User: The target is endoribonuclease L-PSP from Bacillota: MSIRIISTVKAPGAVGPYSQAVKAGDFLFASGQLGINPATGKLPDGAAAQAEQSLKNVGAILQDAGVSYDDVVKTTVYLSNMNDFGAVNAVYASFFKKTLPARSCVEIGKLPMNGDVEVEVVAYCK

The starting binder is an antibody Fv: VH: QVQLVQSGAEVKKPGASVKVSCKASGYNVINTNTHWVRQAPGQGLEWMGYINMGTGQTKYNEKFKGKATMTSDTSASTAYMELSSLRSDDTAVYYCARKNIYTTKMDYWGQGTTVTVSS VL: DIVMTQSPSTLSASVGDRVTITCKASQSILFLLAWYQQKPGKAPKLLISDASKLHSGVPSRFSGSGSGTEFTLTISSLQPDDFATYFCQQAFRYPWTFGQGTKLEIK

A model of the two together, with the target as the first chain:
Amino acid sequence: MSIRIISTVKAPGAVGPYSQAVKAGDFLFASGQLGINPATGKLPDGAAAQAEQSLKNVGAILQDAGVSYDDVVKTTVYLSNMNDFGAVNAVYASFFKKTLPARSCVEIGKLPMNGDVEVEVVAYCK
Amino acid sequence: QVQLVQSGAEVKKPGASVKVSCKASGYNVINTNTHWVRQAPGQGLEWMGYINMGTGQTKYNEKFKGKATMTSDTSASTAYMELSSLRSDDTAVYYCARKNIYTTKMDYWGQGTTVTVSS
Amino acid sequence: DIVMTQSPSTLSASVGDRVTITCKASQSILFLLAWYQQKPGKAPKLLISDASKLHSGVPSRFSGSGSGTEFTLTISSLQPDDFATYFCQQAFRYPWTFGQGTKLEIK
Repeated sequence: MSIRIISTVKAPGAVGPYSQAVKAGDFLFASGQLGINPATGKLPDGAAAQAEQSLKNVGAILQDAGVSYDDVVKTTVYLSNMNDFGAVNAVYASFFKKTLPARSCVEIGKLPMNGDVEVEVVAYCK
Repeated sequence: QVQLVQSGAEVKKPGASVKVSCKASGYNVINTNTHWVRQAPGQGLEWMGYINMGTGQTKYNEKFKGKATMTSDTSASTAYMELSSLRSDDTAVYYCARKNIYTTKMDYWGQGTTVTVSS
Repeated sequence: DIVMTQSPSTLSASVGDRVTITCKASQSILFLLAWYQQKPGKAPKLLISDASKLHSGVPSRFSGSGSGTEFTLTISSLQPDDFATYFCQQAFRYPWTFGQGTKLEIK
């Protein structure tokens, strides 16, 4: 089993002891993506805007690894507030259309930077 | 049938407070937000914020922080909005509207409460 | 804040006409756009959510389209009951904001 580190400037850089993603064998494990704009380092206001940016950040990582949203097999959606589920889910649906990944969606105590949304994915690399 | 019934019209002097109620019926409020929207005479619609009817959690439009206070009584299926330190430019119709937390839409609205502030 | 701009501000039309109202956002809101109808002295009534989803009980002559920054509400064959003011509203970012309204009047 080979291990390859994924790093791209098109997603928020790692600011601690972790990788943006790791490819292990046929699977890509991406770190949870906050809705941080990689150019400004800031979160946009609102869960829908953060979900869009989070999923764009996921897309940048996937692209660097040579795969797409259609190769994602598992997502985990972390919400600071379940009241935001409707808006986040609507945005999420615009990125996952063909093969829908298995999904967990949970409300948690707090995200870094007081973020509203974080999305974590696992992709199958063929 | 889903229904939101608001308290009646209010006439107030500048500096007073008013508390508008919004009673829900025909659905379980626990997974819903009650949104508040105002409409000044001859004007468009302004979103003021929401309260989660299950948890009491609020979100305010920054423009109305300090002016509006949203509360709820989950067991009575009723949301409240209090406006403080009333001024003549607070004269408006105030609407409540339901949103299921799992959707993006304000699908049912109360009939509106007219608040008039005059000396 | 995201500014929602409707055009036209006032529209005169006859029963049976096809009418189109446009709504422009100052930045992309994806498809998170709702349309409301309001008659004088009445609460707004939801017509369309998520740009194109017809709300339950709304006549099929109403339709919505668009994404990003430009959206349209179309009434395919205007009925007497349709003379009202129409508002768009973005649900993409707080604070939620409405267009200034389009008054649809009988010609």

Where do they meet?

Reply: The site is mostly helical, with target Ala48, Ala49 and Glu52 on one stretch and residues from Met82 to Ser94 on another, plus Asp45 and Asn81 in loops. Binder residues are marked VH or VL and numbered sequentially along each chain. All structures, and all judgments of whether binding rises, falls or holds, are computed rather than measured.

User: VH Gln57, in CDR-H2, only grazes target Asn81 and Asn83. What is the expected effect of Q57E?

Reply: It is expected to enhance binding, and this variant becomes the running best. VH Glu57 hydrogen-bonds to both asparagines, probably because its carboxylate is a good acceptor for their amides.

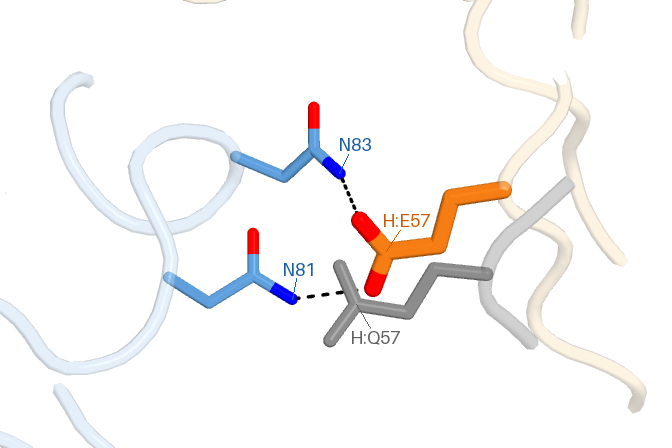
VH Q57E beside target Asn81 and Asn83, with the old side chain gray, the new one orange and target residues blue. Only one of the repeated predictions is pictured each time, with dashes for its possible hydrogen bonds; only those that persist from model to model count as bonds in the text.

User: VL Leu32, in CDR-L1, brushes target Ala48, Ala87, Ala90 and Val91. Does L32R outperform the running best?

Reply: No, it is predicted to underperform badly. No reliable bound pose emerges, but a long, charged side chain plausibly suits this nonpolar patch poorly.

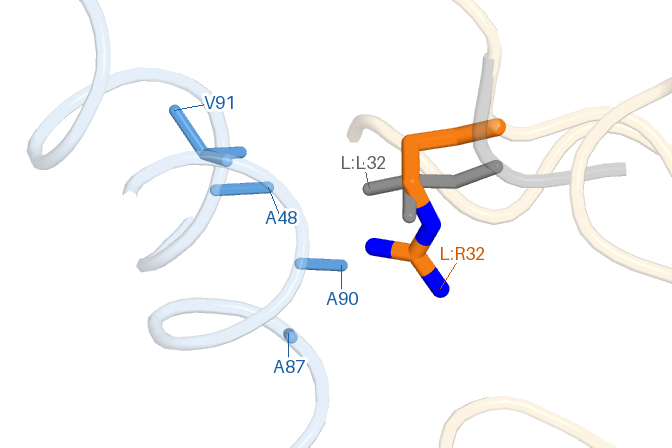
VL L32R with target Ala48, Ala87, Ala90 and Val91.

User: VL Leu30, in the same loop, rests against target Glu52 and Val91. Would L30Y be preferred?

Reply: No, the running best is predicted to bind far better. The variant cannot be placed on the target with confidence; perhaps the ring is too bulky here.

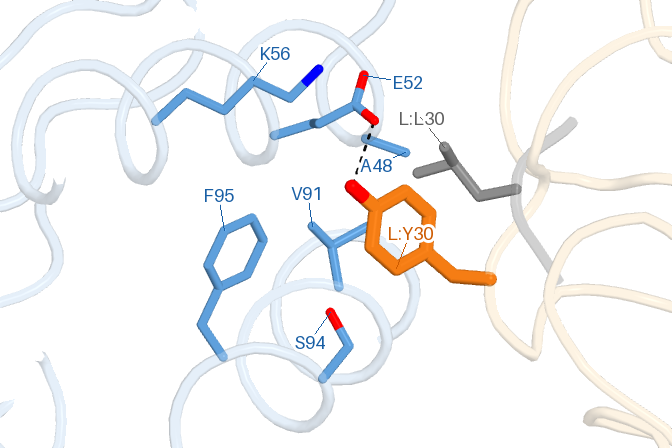
VL L30Y amid target residues including Glu52, Val91 and Phe95.

User: VL Phe92, in CDR-L3, lies against target Ala48 and Ala49. Tell me plainly whether F92H helps or harms.

Reply: It harms predicted binding. Histidine keeps both contacts and adds a backbone-to-backbone hydrogen bond with target Ala49 and a hydrogen bond to Glu52, so the contacts don't explain the loss. Burying a more polar ring may cost more than those bonds return.

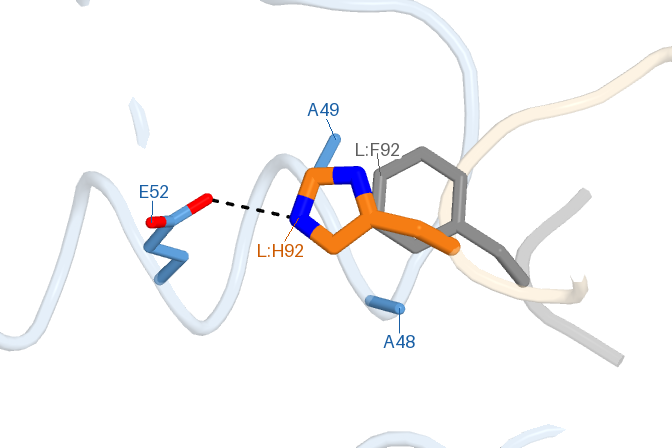
VL F92H with target Ala48, Ala49 and Glu52.

User: Back at VL Leu32, with its light contact on the target's alanines and Val91, what should L32V do?

Reply: It is expected to diminish binding sharply, and the pose is uncertain. Since both smaller valine and charged arginine fare badly, leucine's reach and nonpolar character may both matter.

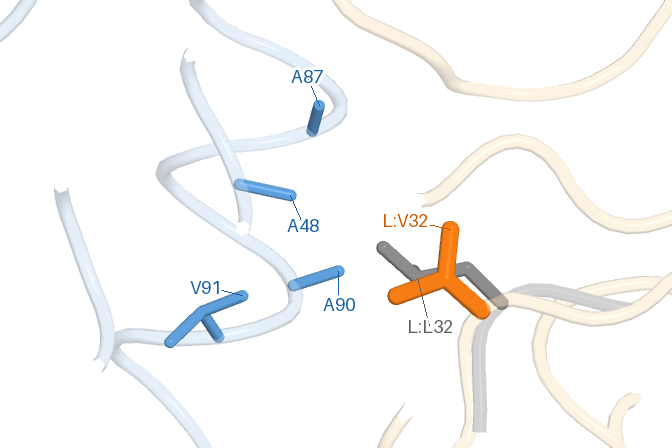
VL L32V with target Ala48, Ala87, Ala90 and Val91.

User: VH Thr104, in CDR-H3, sits against target Gly86 and Ala87. Does T104E beat the running best?

Reply: No, its computed binding is far weaker, with no dependable pose. Glutamate is longer, and these small target residues probably offer it neither room nor a partner for its charge.

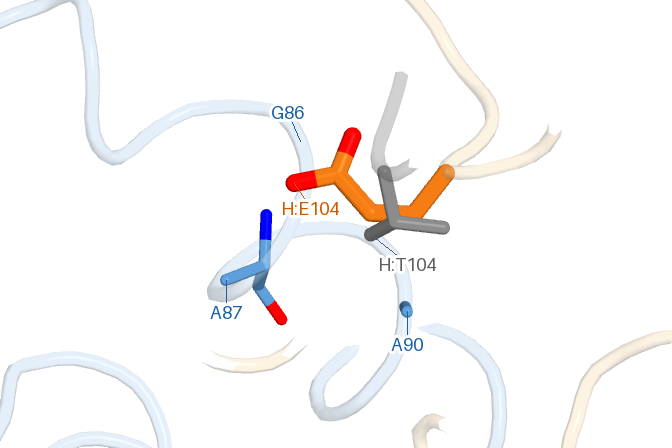
VH T104E with target Gly86, Ala87 and Ala90.

User: VH Tyr50, in CDR-H2, leans on target Asn83. Would Y50S be preferred?

Reply: Neither is predicted to bind appreciably better, so tyrosine stays. Serine makes no lasting contact, and the hydrogen bonds from VH Asn52 to target Asn83 and VH Glu57 to target Asn81 disappear. Gains elsewhere may compensate: the VH Tyr102 backbone bonds to target Asn89, VL Tyr94 bonds to the target's Asn83 backbone, and VL Leu30 meets target Ala48.

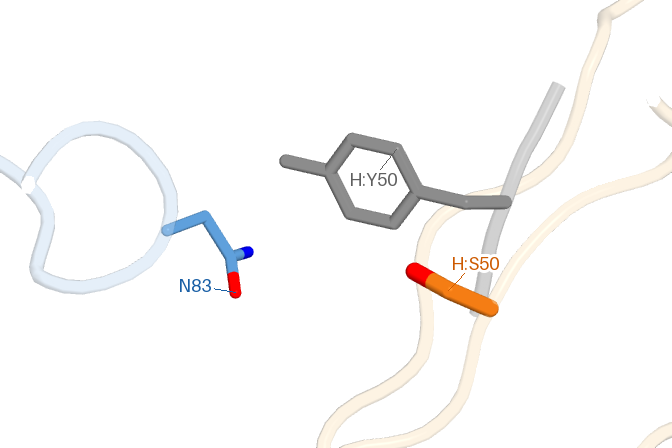
VH Y50S with target Asn83.

User: VH Glu57 hydrogen-bonds to target Asn81 and Asn83. Does E57T help or harm?

Reply: It harms modelled binding. Threonine only skims Asn83, and being left with neither hydrogen bond is the likely cost.

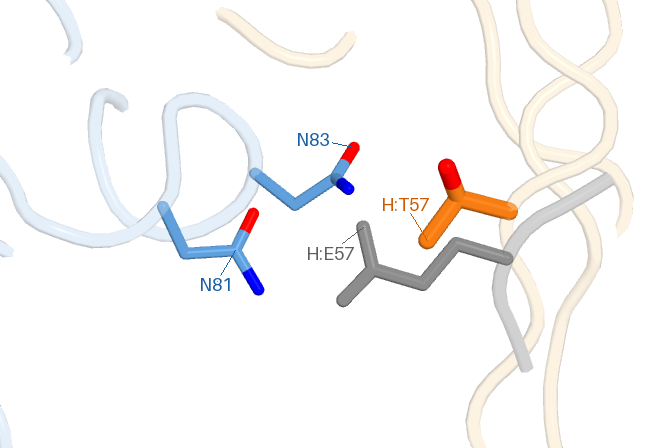
VH E57T with target Asn81 and Asn83.

User: What is the expected effect of VL L30H, replacing the leucine against target Glu52 and Val91?

Reply: Binding is expected to fall steeply, and no trustworthy pose results. Taken with tyrosine, this suggests that a flat ring bearing polar atoms substitutes poorly for leucine's branched hydrocarbon.

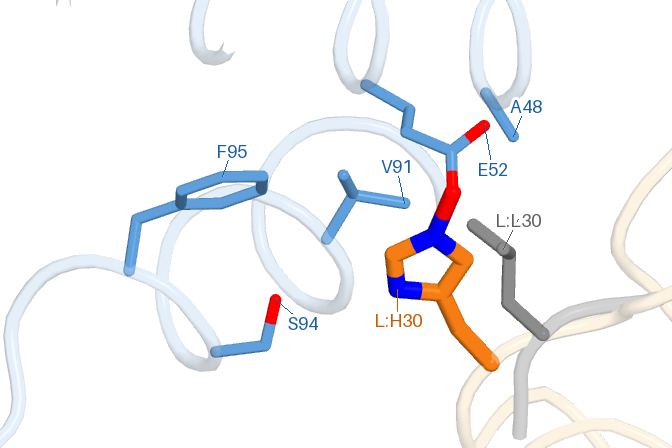
VL L30H amid target residues including Ala48, Glu52 and Val91.

User: VL Trp96, in CDR-L3, has no consistent contact with the target. Does W96L outperform the running best?

Reply: Yes, it is predicted to, and it joins VH Q57E in the running best. Leucine makes no consistent contact either, so direct contacts don't explain the gain. A smaller side chain might let neighbouring loops settle differently.

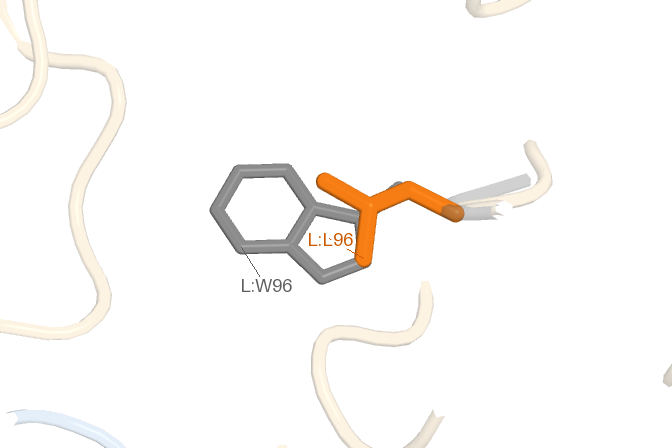
VL W96L, with no target residue near enough to be drawn.

User: VH Tyr50 still rests on target Asn83. Would Y50Q be preferred over this running best?

Reply: No, the running best is predicted to bind much better. Glutamine holds no stable contact, and VH Glu57 loses its bond to target Asn83. The ring may help organize this part of the interface.

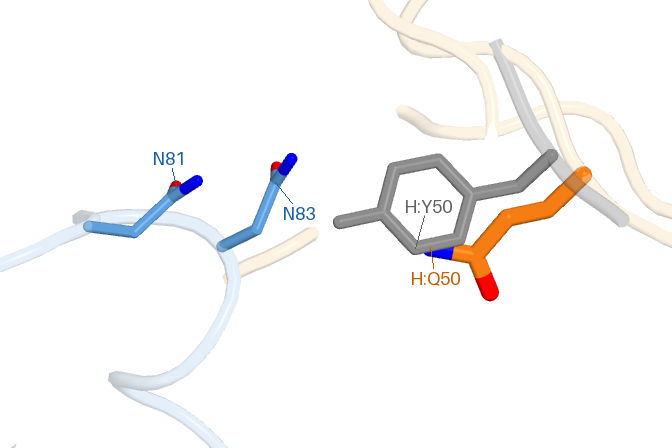
VH Y50Q with target Asn81 and Asn83.

User: With VL Leu96 now present, does taking that ring off target Asn83 through VH Y50S help or harm?

Reply: It greatly harms predicted binding. Serine again loses touch with the target, and the same contacts come and go elsewhere, but now VH Glu57 also loses its bond to target Asn83. That extra loss may tip the balance. A mutation tolerated in one background can be costly in another.

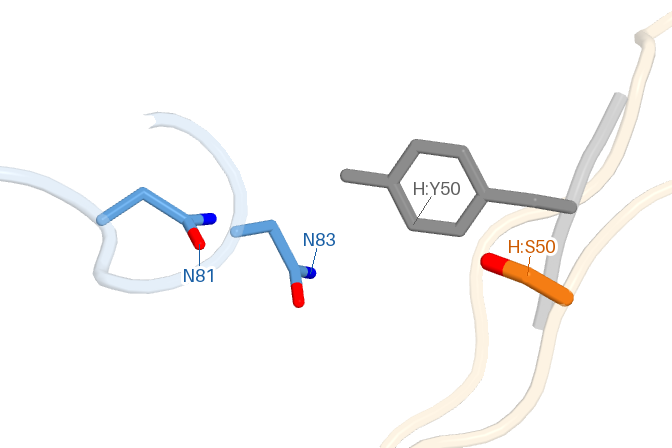
VH Y50S with target Asn81 and Asn83.

User: VH Asn33, in CDR-H1, scarcely reaches target Asn83. What effect is expected from N33L?

Reply: It is expected to strengthen binding, and it is carried forward with VH Q57E and VL W96L. Leucine fits against Asn83, probably adding close packing around a residue that already has hydrogen-bond partners.

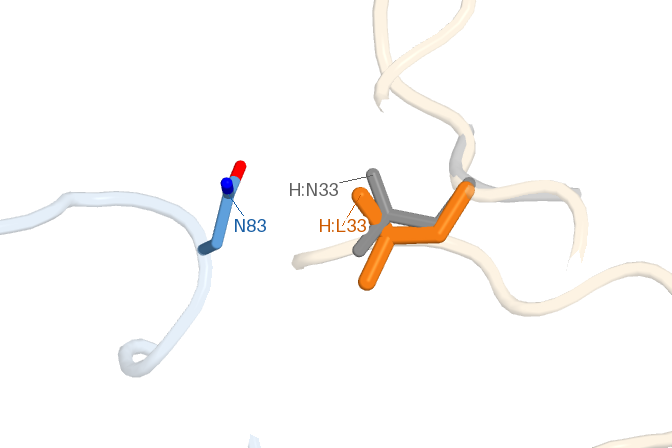
VH N33L with target Asn83.

User: VH Glu57 still bonds to target Asn81 and Asn83. Does E57S outperform the running best?

Reply: No, predicted performance is about on par, so glutamate stays. Serine keeps a hydrogen bond to Asn83, though the Asn81 bond goes, as does VH Ile101's packing against Asn83. Threonine kept neither bond, so the one to Asn83 may matter more, although the backgrounds differ.

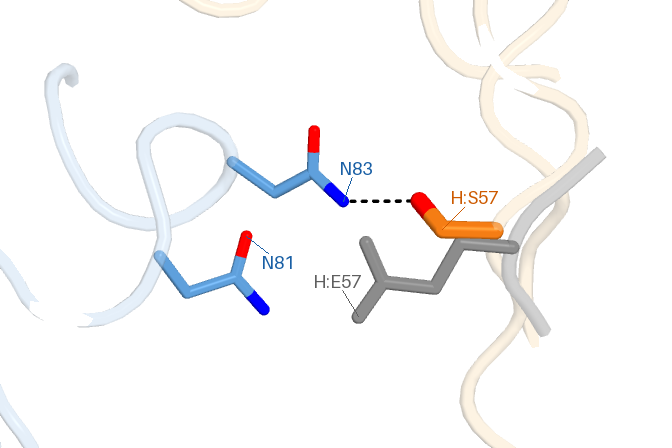
VH E57S with target Asn81 and Asn83.

User: VH Ile101, in CDR-H3, presses on target Asn83 and shares a backbone-to-backbone hydrogen bond with target Gly86. Would I101R be preferred?

Reply: No, the running best is computed to bind far better. The variant has no convincing pose; arginine's length and charge may crowd Asn83 and disturb the backbone pairing.

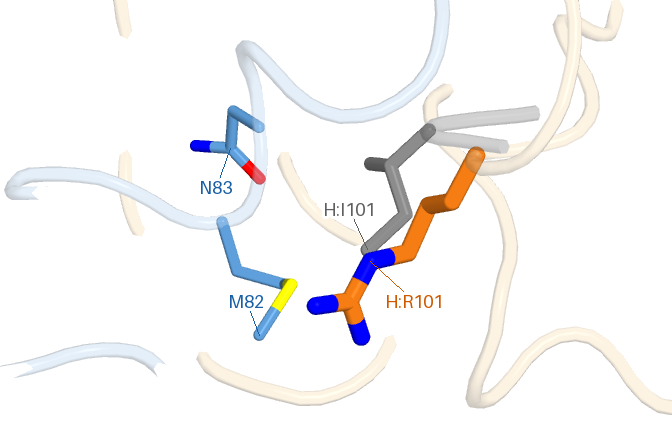
VH I101R with target Met82 and Asn83.

User: VL Arg93, in CDR-L3, lies against target Asp45 and forms a salt bridge with it. Does R93G help or harm?

Reply: It harms predicted binding. Glycine makes no persistent contact, so the lost charge pair is the likely cause, perhaps along with a floppier loop.

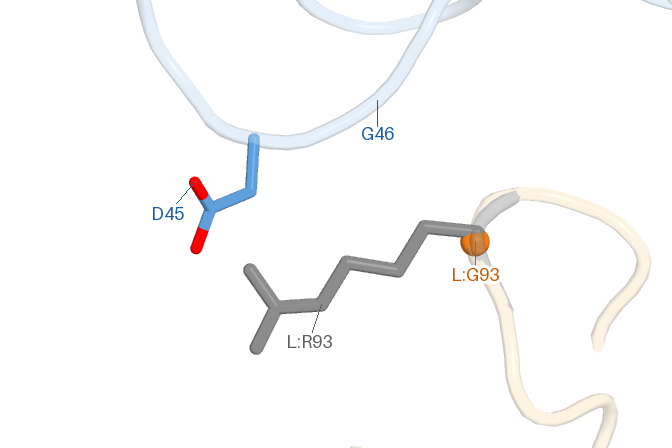
VL R93G with target Asp45 and Gly46.

User: Which design is best overall?

Reply: The one combining VH N33L/Q57E with VL W96L. It is predicted to bind far better than the start, and its interface is modelled with confidence.

Its sequence is: VH: QVQLVQSGAEVKKPGASVKVSCKASGYNVINTLTHWVRQAPGQGLEWMGYINMGTGETKYNEKFKGKATMTSDTSASTAYMELSSLRSDDTAVYYCARKNIYTTKMDYWGQGTTVTVSS VL: DIVMTQSPSTLSASVGDRVTITCKASQSILFLLAWYQQKPGKAPKLLISDASKLHSGVPSRFSGSGSGTEFTLTISSLQPDDFATYFCQQAFRYPLTFGQGTKLEIK

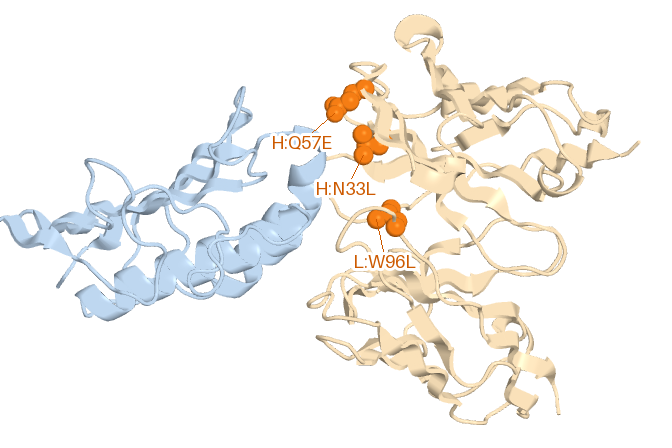
The whole final complex, with the target pale blue, the binder pale orange and side chains that differ from the start as orange spheres.

User: What does this target want from a binder?

Reply: The predictions favor surrounding target Asn83 with both packing and hydrogen bonds. In the final model, aliphatic VH Leu33 and Ile101 lie against it, while VH Tyr50, Asn52 and Glu57 hydrogen-bond to it. VH Glu57 also reaches target Asn81, though serine serves about as well in that position. Nearby, the VH Ile101 backbone pairs with target Gly86, and aromatic VH Tyr102 meets target Phe85.

From VL, they favor mostly nonpolar side chains: Leu30 against target Glu52, Phe31 on target Ala90 and Ser94, and Phe92 on target Ala48 and Ala49. VL Arg93 supplies a positive charge for target Asp45. Leucine is also favored at VL positions 32 and 96, despite little or no direct contact.

They argue against tyrosine or histidine at VL 30, arginine or valine at VL 32, histidine at VL 92 and glycine at VL 93. In VH, they disfavor threonine at 57, arginine at 101, glutamate at 104 and, once VL Leu96 is present, trading Tyr50 for a smaller polar residue.